# Shaping a minibinder against EST3

Our target is the telomere replication protein EST3 from Candida glabrata.

Target sequence: MPPFIPKSRSNAVESVYLHGWVRDMLLESKTSQNIAVIPRVDPDEASIPLLSRRIYANRRHFVKITKFFQVHNYSVYASVKDSQHQILSQFTPKCVSEFESRNRSRITSDTVNTLFMIGDAKLGIMVVDELRHYFGEKIVSLFNGLDMPYIPYLIINQAFILDYDQVEAFKMTPFVYQYI

Starting binder: NAVNLTPRQAARMLRHYRRIYRAARAMNRRLRAAGPGEATEELREDLIDAADFFLEKTEAAIDVIEENGIPVDQGQLDRNKRDVRRMRRVRAAL

Predicted structure:
């Protein structure tokens, strides 16, 4: 018989923190003249993850890193997810520098599946050559058959570890680009 | 995409949860020193949230570490176990 998995294991982190917001943000950016913005996070308020959850009623602060691609000019290029979709992202040099100082560790492939609270983030636009350069040909192939000459991605200026959540198995989450 | 827990990742998780524990202990000291009031009730709610998060995550991490025989510093693991026992008492009093 398979072993019983205790209920006390934390399989609920994604349902508590992650919500579906990435698709909505992209759709809003298509029908609005306003660029989507995720407000700045006060670092002092972000020092305790549960208090940060309560203080920030805007749920667009919470992501997991799904894949690490590379470091380029002090930026980290990665994909992140909400509860339903992945989006391509750039953690800016400011974000990376402040993160490394605060945590005495780097954003790497080891931080995949880590739950982050992000702040001071906005949408950017890439063309295919930039996409290929930062994310590679496998990512470019996701756009085959899509009429999307300008690819939106998330530019992240602040990132705080909410939970290292390395014990939770998670399901594959599709990239958002086919659903917008 | 399954996530494999390495000894380095496990140690990092336990250290992170100890930071939350210390913050919750500081909140408990402030709560116990405060008189009744609106600010006291908000602090109490914040402490409940921090304690519940710490207990859930730390117990789960300890279970995974022990069930899978992940090599971590035993002193670190013992400290997290002691912190769980102490925080359970704090939580029960809230």
């Amino acid at each position: 018989m398979p072993p019983f998995i205790p209920k006390s294991r934390s399989n609920a982190v994604e349902s508590v923190y992650l919500h579906g917001w990435v698709r909505d943000m992209l759709l809003e950016s298509k029908t609005s003249q306003n660029i989507a913005v995720i407000p700045r996070v006060d670092p002092d308020e972000a020092s305790i993850p549960l208090l940060s959850r309560r203080i920030y009623a805007n749920r667009r602060h919470f992501v997991k890193i799904t894949k690490f691609f590379q470091v380029h000019n002090y930026s980290v290029y990665a994909s992140v997810k909400d509860s339903q979709h992945q989006i391509l992202s750039q953690f800016t040099p400011k974000c990376v520098s402040e993160f490394e100082s605060r945590n005495r560790s780097r954003i790497t492939s080891d931080t995949v599946n880590t739950l982050f609270m992000i702040g001071d983030a906005k949408l950017g636009i890439m063309v295919v050559d930039e996409l290929r350069h930062y994310f590679g040909e496998k990512i470019v192939s996701l756009f085959n058959g899509l009429d999307m000459p300008y690819i939106p991605y998330l530019i992240i200026n602040q990132a705080f570890i909410l939970d290292y959540d390395q014990v939770e198995a998670f399901k594959m989450t599709p990239f958002v680009y086919q659903y917008i | 995409n399954a996530v494999n827990l390495t000894p380095r990742q496990a140690a990092r998780m336990l250290r992170h949860y100890r930071r939350i524990y210390r913050a919750a202990r500081a909140m408990n000291r402030r709560l116990r020193a405060a008189g009744p009031g609106e600010a006291t009730e908000e602090l109490r709610e914040d402490l409940i949230d921090a304690a519940d998060f710490f207990l859930e995550k730390t117990e789960a991490a300890i279970d995974v570490i022990e069930e899978n025989g992940i090599p971590v510093d035993q002193g670190q693991l013992d400290r997290n176990k002691r912190d769980v026992r102490r925080m359970r008492r704090v939580r029960a009093a809230l």

Every structure and binding effect we discuss is predicted, not measured.

## Along the target's D163 to Q166 stretch

We begin with four binder mutations: V3→Y, M27→W, F53→Y and K57→Q. V3 has no regular partner, M27 rests on target L51, F53 meets target Y17, L50 and D163, and K57 forms salt bridges with target D163 and D165. Predicted binding hardly changes, so the starting design remains the parent we build on. The variant's placement is too uncertain to explain why.

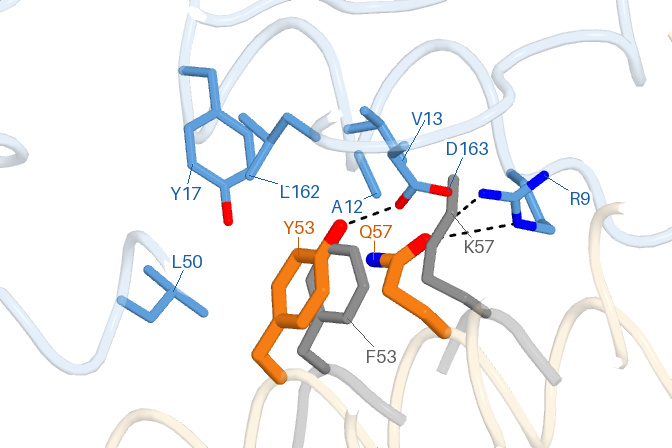
K57→Q and F53→Y, with old side chains gray, new ones orange, and target residues, including Y17, L50 and D163, blue. These views use one predicted model apiece and draw its polar contacts as dashes; only those that persist from model to model count as bonds in the text.

Now take M13→Q, E42→R, A51→V and E56→A. M13 lies against target Y164 and Q166, E42 and E56 graze target R54 and S8 respectively, and A51 has no lasting contact. The prediction is a draw, and the parent stays. Q13 keeps only target Y164, while R42 hydrogen-bonds to the backbone of target R54 despite their like charges. The binder shifts, trading bonds to target D110 for contacts elsewhere, which may cancel out.

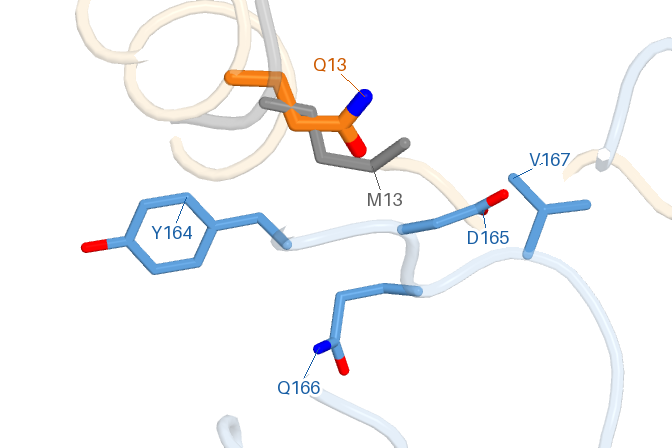
M13→Q beside target Y164 and Q166.

## Around the target's I48 loop

Next come A23→K and A50→V. A23, on the first helix, touches target I48, and A50, on the second, brushes target L50. We get a predicted gain and carry both forward. K23 adds a hydrogen bond to target S47, and both new side chains press against target I48. They probably cover this loop better than alanines, though we cannot divide the credit.

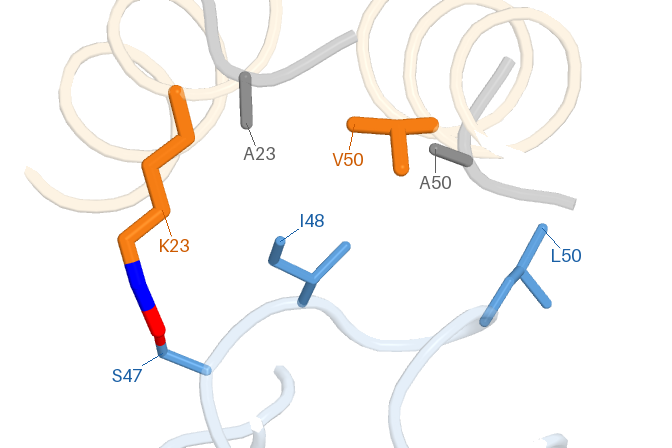
A23→K and A50→V near target S47, I48 and L50.

K23→Q replaces that lysine beside target S47 and I48, while P36→G alters a loop residue outside the interface. The result is a predicted loss, and we keep neither. Q23 preserves both contacts, so those do not explain it. The missing charge or a floppier loop might.

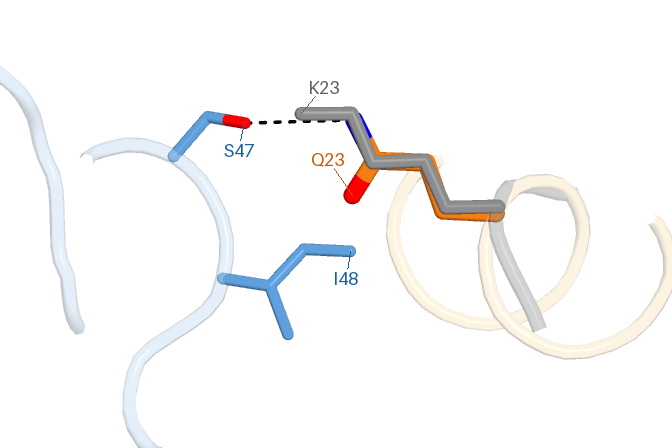
K23→Q beside target S47 and I48.

What about V50→Y with K57→E? V50 leans on target I48, and K57 pairs with target D163 and D165. Here the predicted loss is large, and the parent stands. No reliable pose emerges, but glutamate would plausibly repel those aspartates, and tyrosine may crowd the loop.

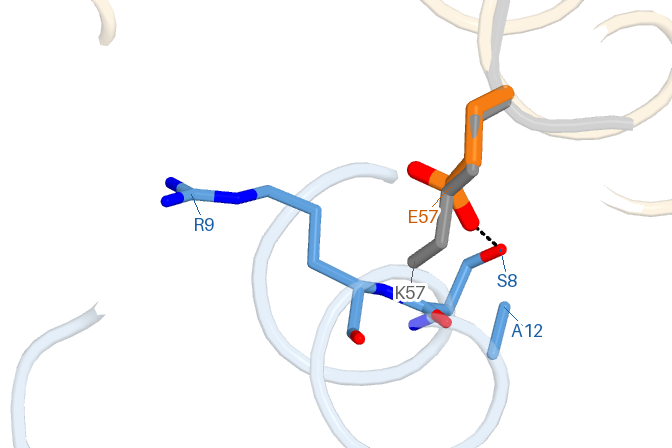
K57→E near target S8, R9 and A12, with the old binder overlaid on the new pose.

This step pairs R19→S, at an arginine skimming target S47, with V50→I, at the valine against target I48. Predicted binding stays level, so neither is adopted. S19 makes no steady contact, and I50 keeps the valine's partner in a shifted pose, suggesting either branched side chain fits.

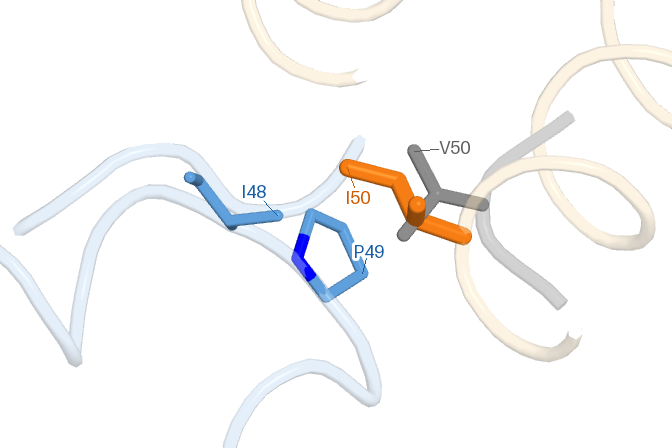
V50→I beside target I48 and P49.

## Around the target's Y164 and D110

We turn to R12→Y and H16→I on the first helix. Both old residues lie against target Y164, and H16 also touches target I161 and hydrogen-bonds to the backbone of target L162. A large predicted loss follows, and we drop both. The binder cannot be placed with confidence. Isoleucine's side chain cannot make that hydrogen bond, a possible cause, though losing the arginine could matter too.

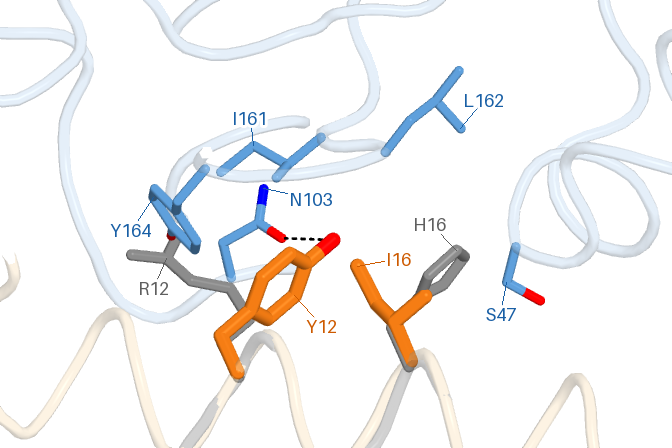
R12→Y and H16→I near target I161, L162 and Y164, with the old binder overlaid on the new pose.

Consider N1→S, M13→G, R19→K and K23→L. N1 and R19 only graze the target, at A169 and S47 respectively, while M13 contacts target Y164 and K23 holds target S47 and I48. The prediction is a probable loss, leaving the parent in place. In a different pose, K19 and L23 both settle on target L51, and G13 brushes target F4. Removing lysine's polar tip may contribute to the rearrangement.

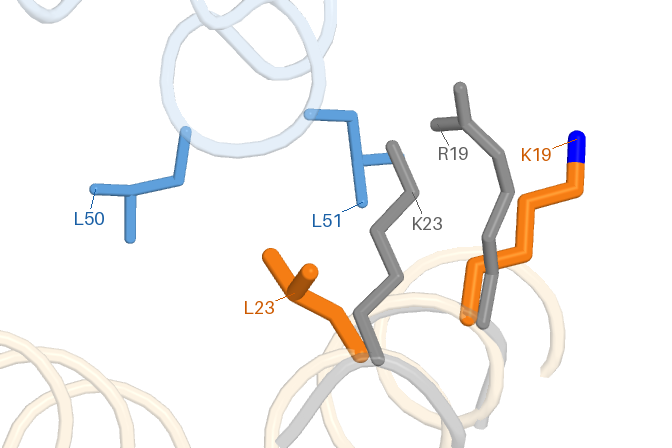
K23→L and R19→K near target L50 and L51, with the old binder overlaid on the new pose.

Then we have R8→T, E42→Y, E45→L and K57→R. R8 forms a salt bridge with target D110, as K57 does with target D163 and D165. E42 just reaches target R54, and E45 has no regular partner. This set gives a predicted loss and is discarded. Without a dependable pose the cause is unclear, but keeping position 57 positive is not enough to protect this combination.

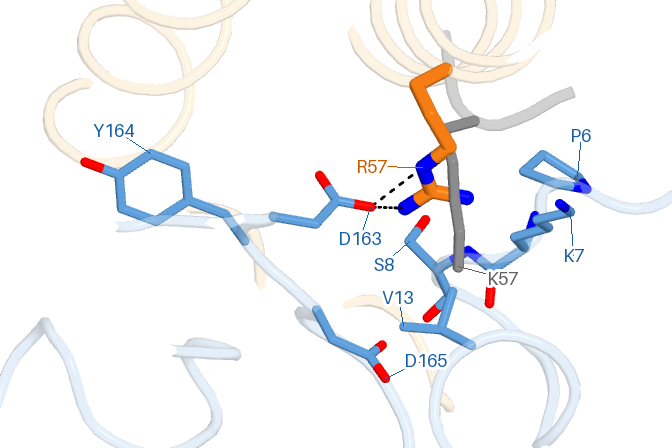
K57→R near target V13, D163 and D165.

## Near the target's S8 to N11 segment and V167

Our next step combines N1→S, E56→A, A60→Q and A61→L. E56 touches target S10 and hydrogen-bonds to the backbone of target N11. N1 skims target A169, A60 skims target N11, and A61 makes no steady contact. Together they bring a predicted gain and become the parent. A56 now sits against target S8, while Q60 hydrogen-bonds to target S10 and rests on target V167. Glutamine's reach across both segments may help, though no variant isolates it. S1 and L61 have no lasting target partners.

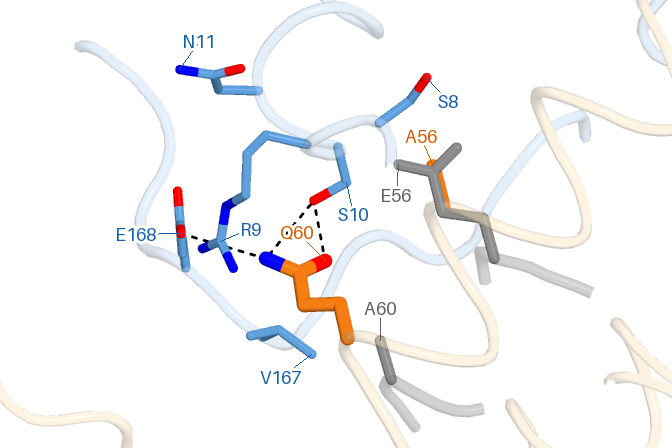
A60→Q and E56→A near target S8, S10 and V167.

## Back toward the target's I161 to Q166 stretch

M13→G removes a side chain lying on target Y164 and Q166. With it come Y21→A, E42→R and N68→Q, at positions lacking steady target contacts. We see a large predicted loss and retain the parent. The pose is unresolved, so we can only suspect that a helical glycine and a lost aromatic ring together weaken the fold.

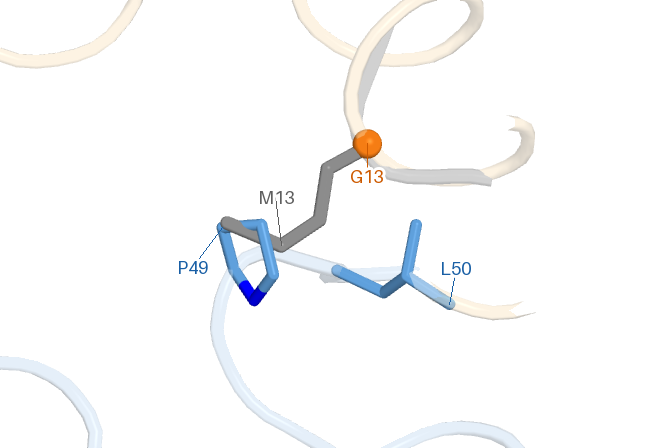
M13→G near target P49 and L50, with the old binder overlaid on the new pose.

Now try Q9→K, H16→F, L61→F and A92→R. Q9 lightly touches target D110 and Q166, H16 bonds to the backbone of target L162 and meets target Y164, and the other two are unengaged. The outcome is a predicted loss, so none stays. K9 reaches target D110, F16 covers target I161, D163 and Y164, and F61 finds target V167. Yet the histidine's hydrogen bond disappears, as does one from binder Y17 to target D163. Extra packing may not repay those polar contacts.

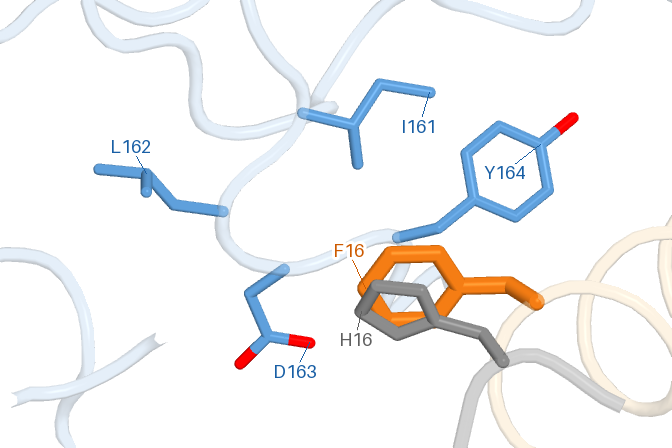
H16→F beside target I161, L162, D163 and Y164.

We also test Q9→K, at the glutamine grazing target D110 and Q166, with T40→S, outside the interface. Again the parent stays, after a predicted loss. K9 only skims target D110 and Y164, and the binder shifts, pulling its L5 off target Q166 and its R12 off target Y164. Since T40→S is conservative, lysine is the likelier culprit, and in neither step does it form a salt bridge.

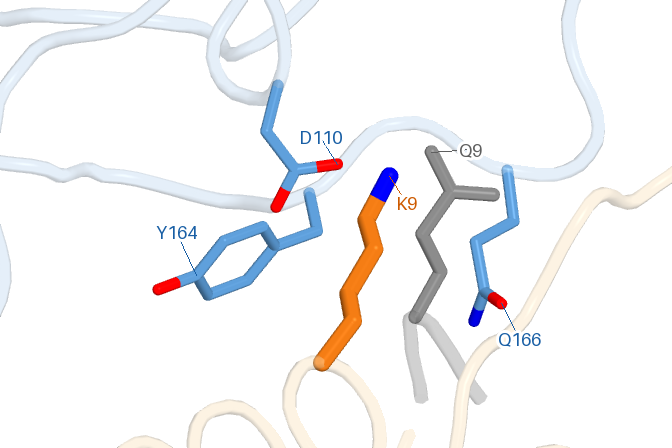
Q9→K near target D110, Y164 and Q166.

Here M13→G, at the methionine against target Y164 and Q166, joins G75→R, D83→L and R88→E, third-helix positions without steady target contacts. This yields a predicted gain, and all four are kept. None of the new residues engages the target steadily. Instead the binder shifts: its Q9 packs against target Q166, its H16 meets target I161, and its D49 bonds to the backbone of target L51, while its K23 releases target S47. Because M13→G also appears in losing combinations, its effect may depend on its company, or the third helix may be responsible.

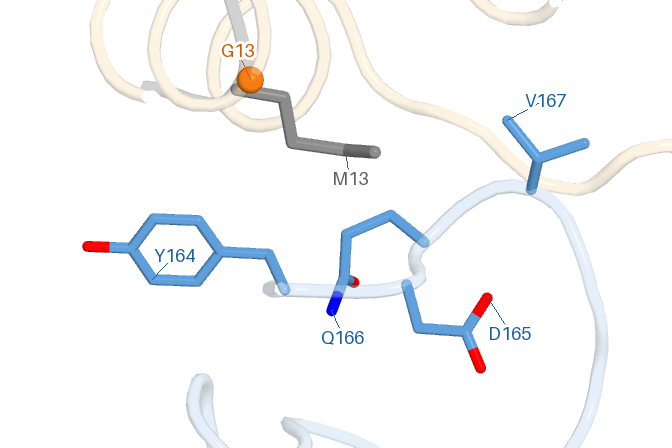
M13→G beside target Y164 and Q166.

## The whole interface

That parent is our best design, a large predicted gain over the start, with a moderately confident interface. It carries N1→S, M13→G, A23→K, A50→V, E56→A, A60→Q, A61→L, G75→R, D83→L and R88→E.

Final binder: SAVNLTPRQAARGLRHYRRIYRKARAMNRRLRAAGPGEATEELREDLIDVADFFLAKTEQLIDVIEENGIPVDQRQLDRNKRLVRRMERVRAAL

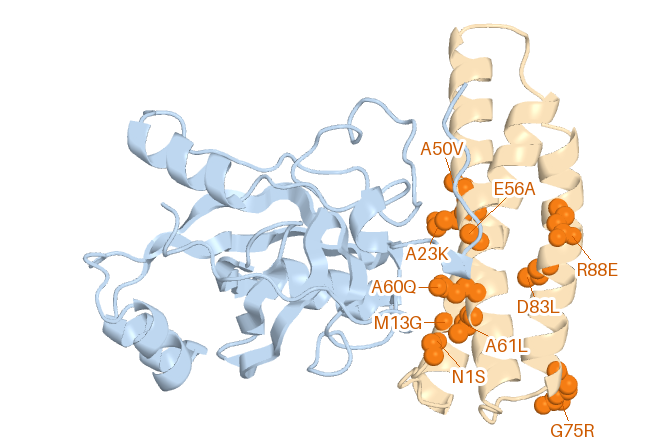
The final complex, with the target pale blue, the binder pale orange, and side chains that differ from the start as orange spheres.

So what does EST3 want? Along its I161 to Q166 stretch, the predictions favor binder side chains that combine packing with polar bonds: Q9, H16, Y17 and K57, with R12 linking target Y164 and D110. Binder F53 supplies an aromatic surface nearby. At target I48, they favor lysine at binder position 23 and valine or isoleucine at 50. Near target S8 and V167, they favor a small residue at binder position 56 and glutamine at 60.

They argue against an acid at binder position 57, a hydrophobic replacement for H16, lysine at 9 and a bulky ring at 50. Each of these lessons comes from mutations made together, so each remains an inference.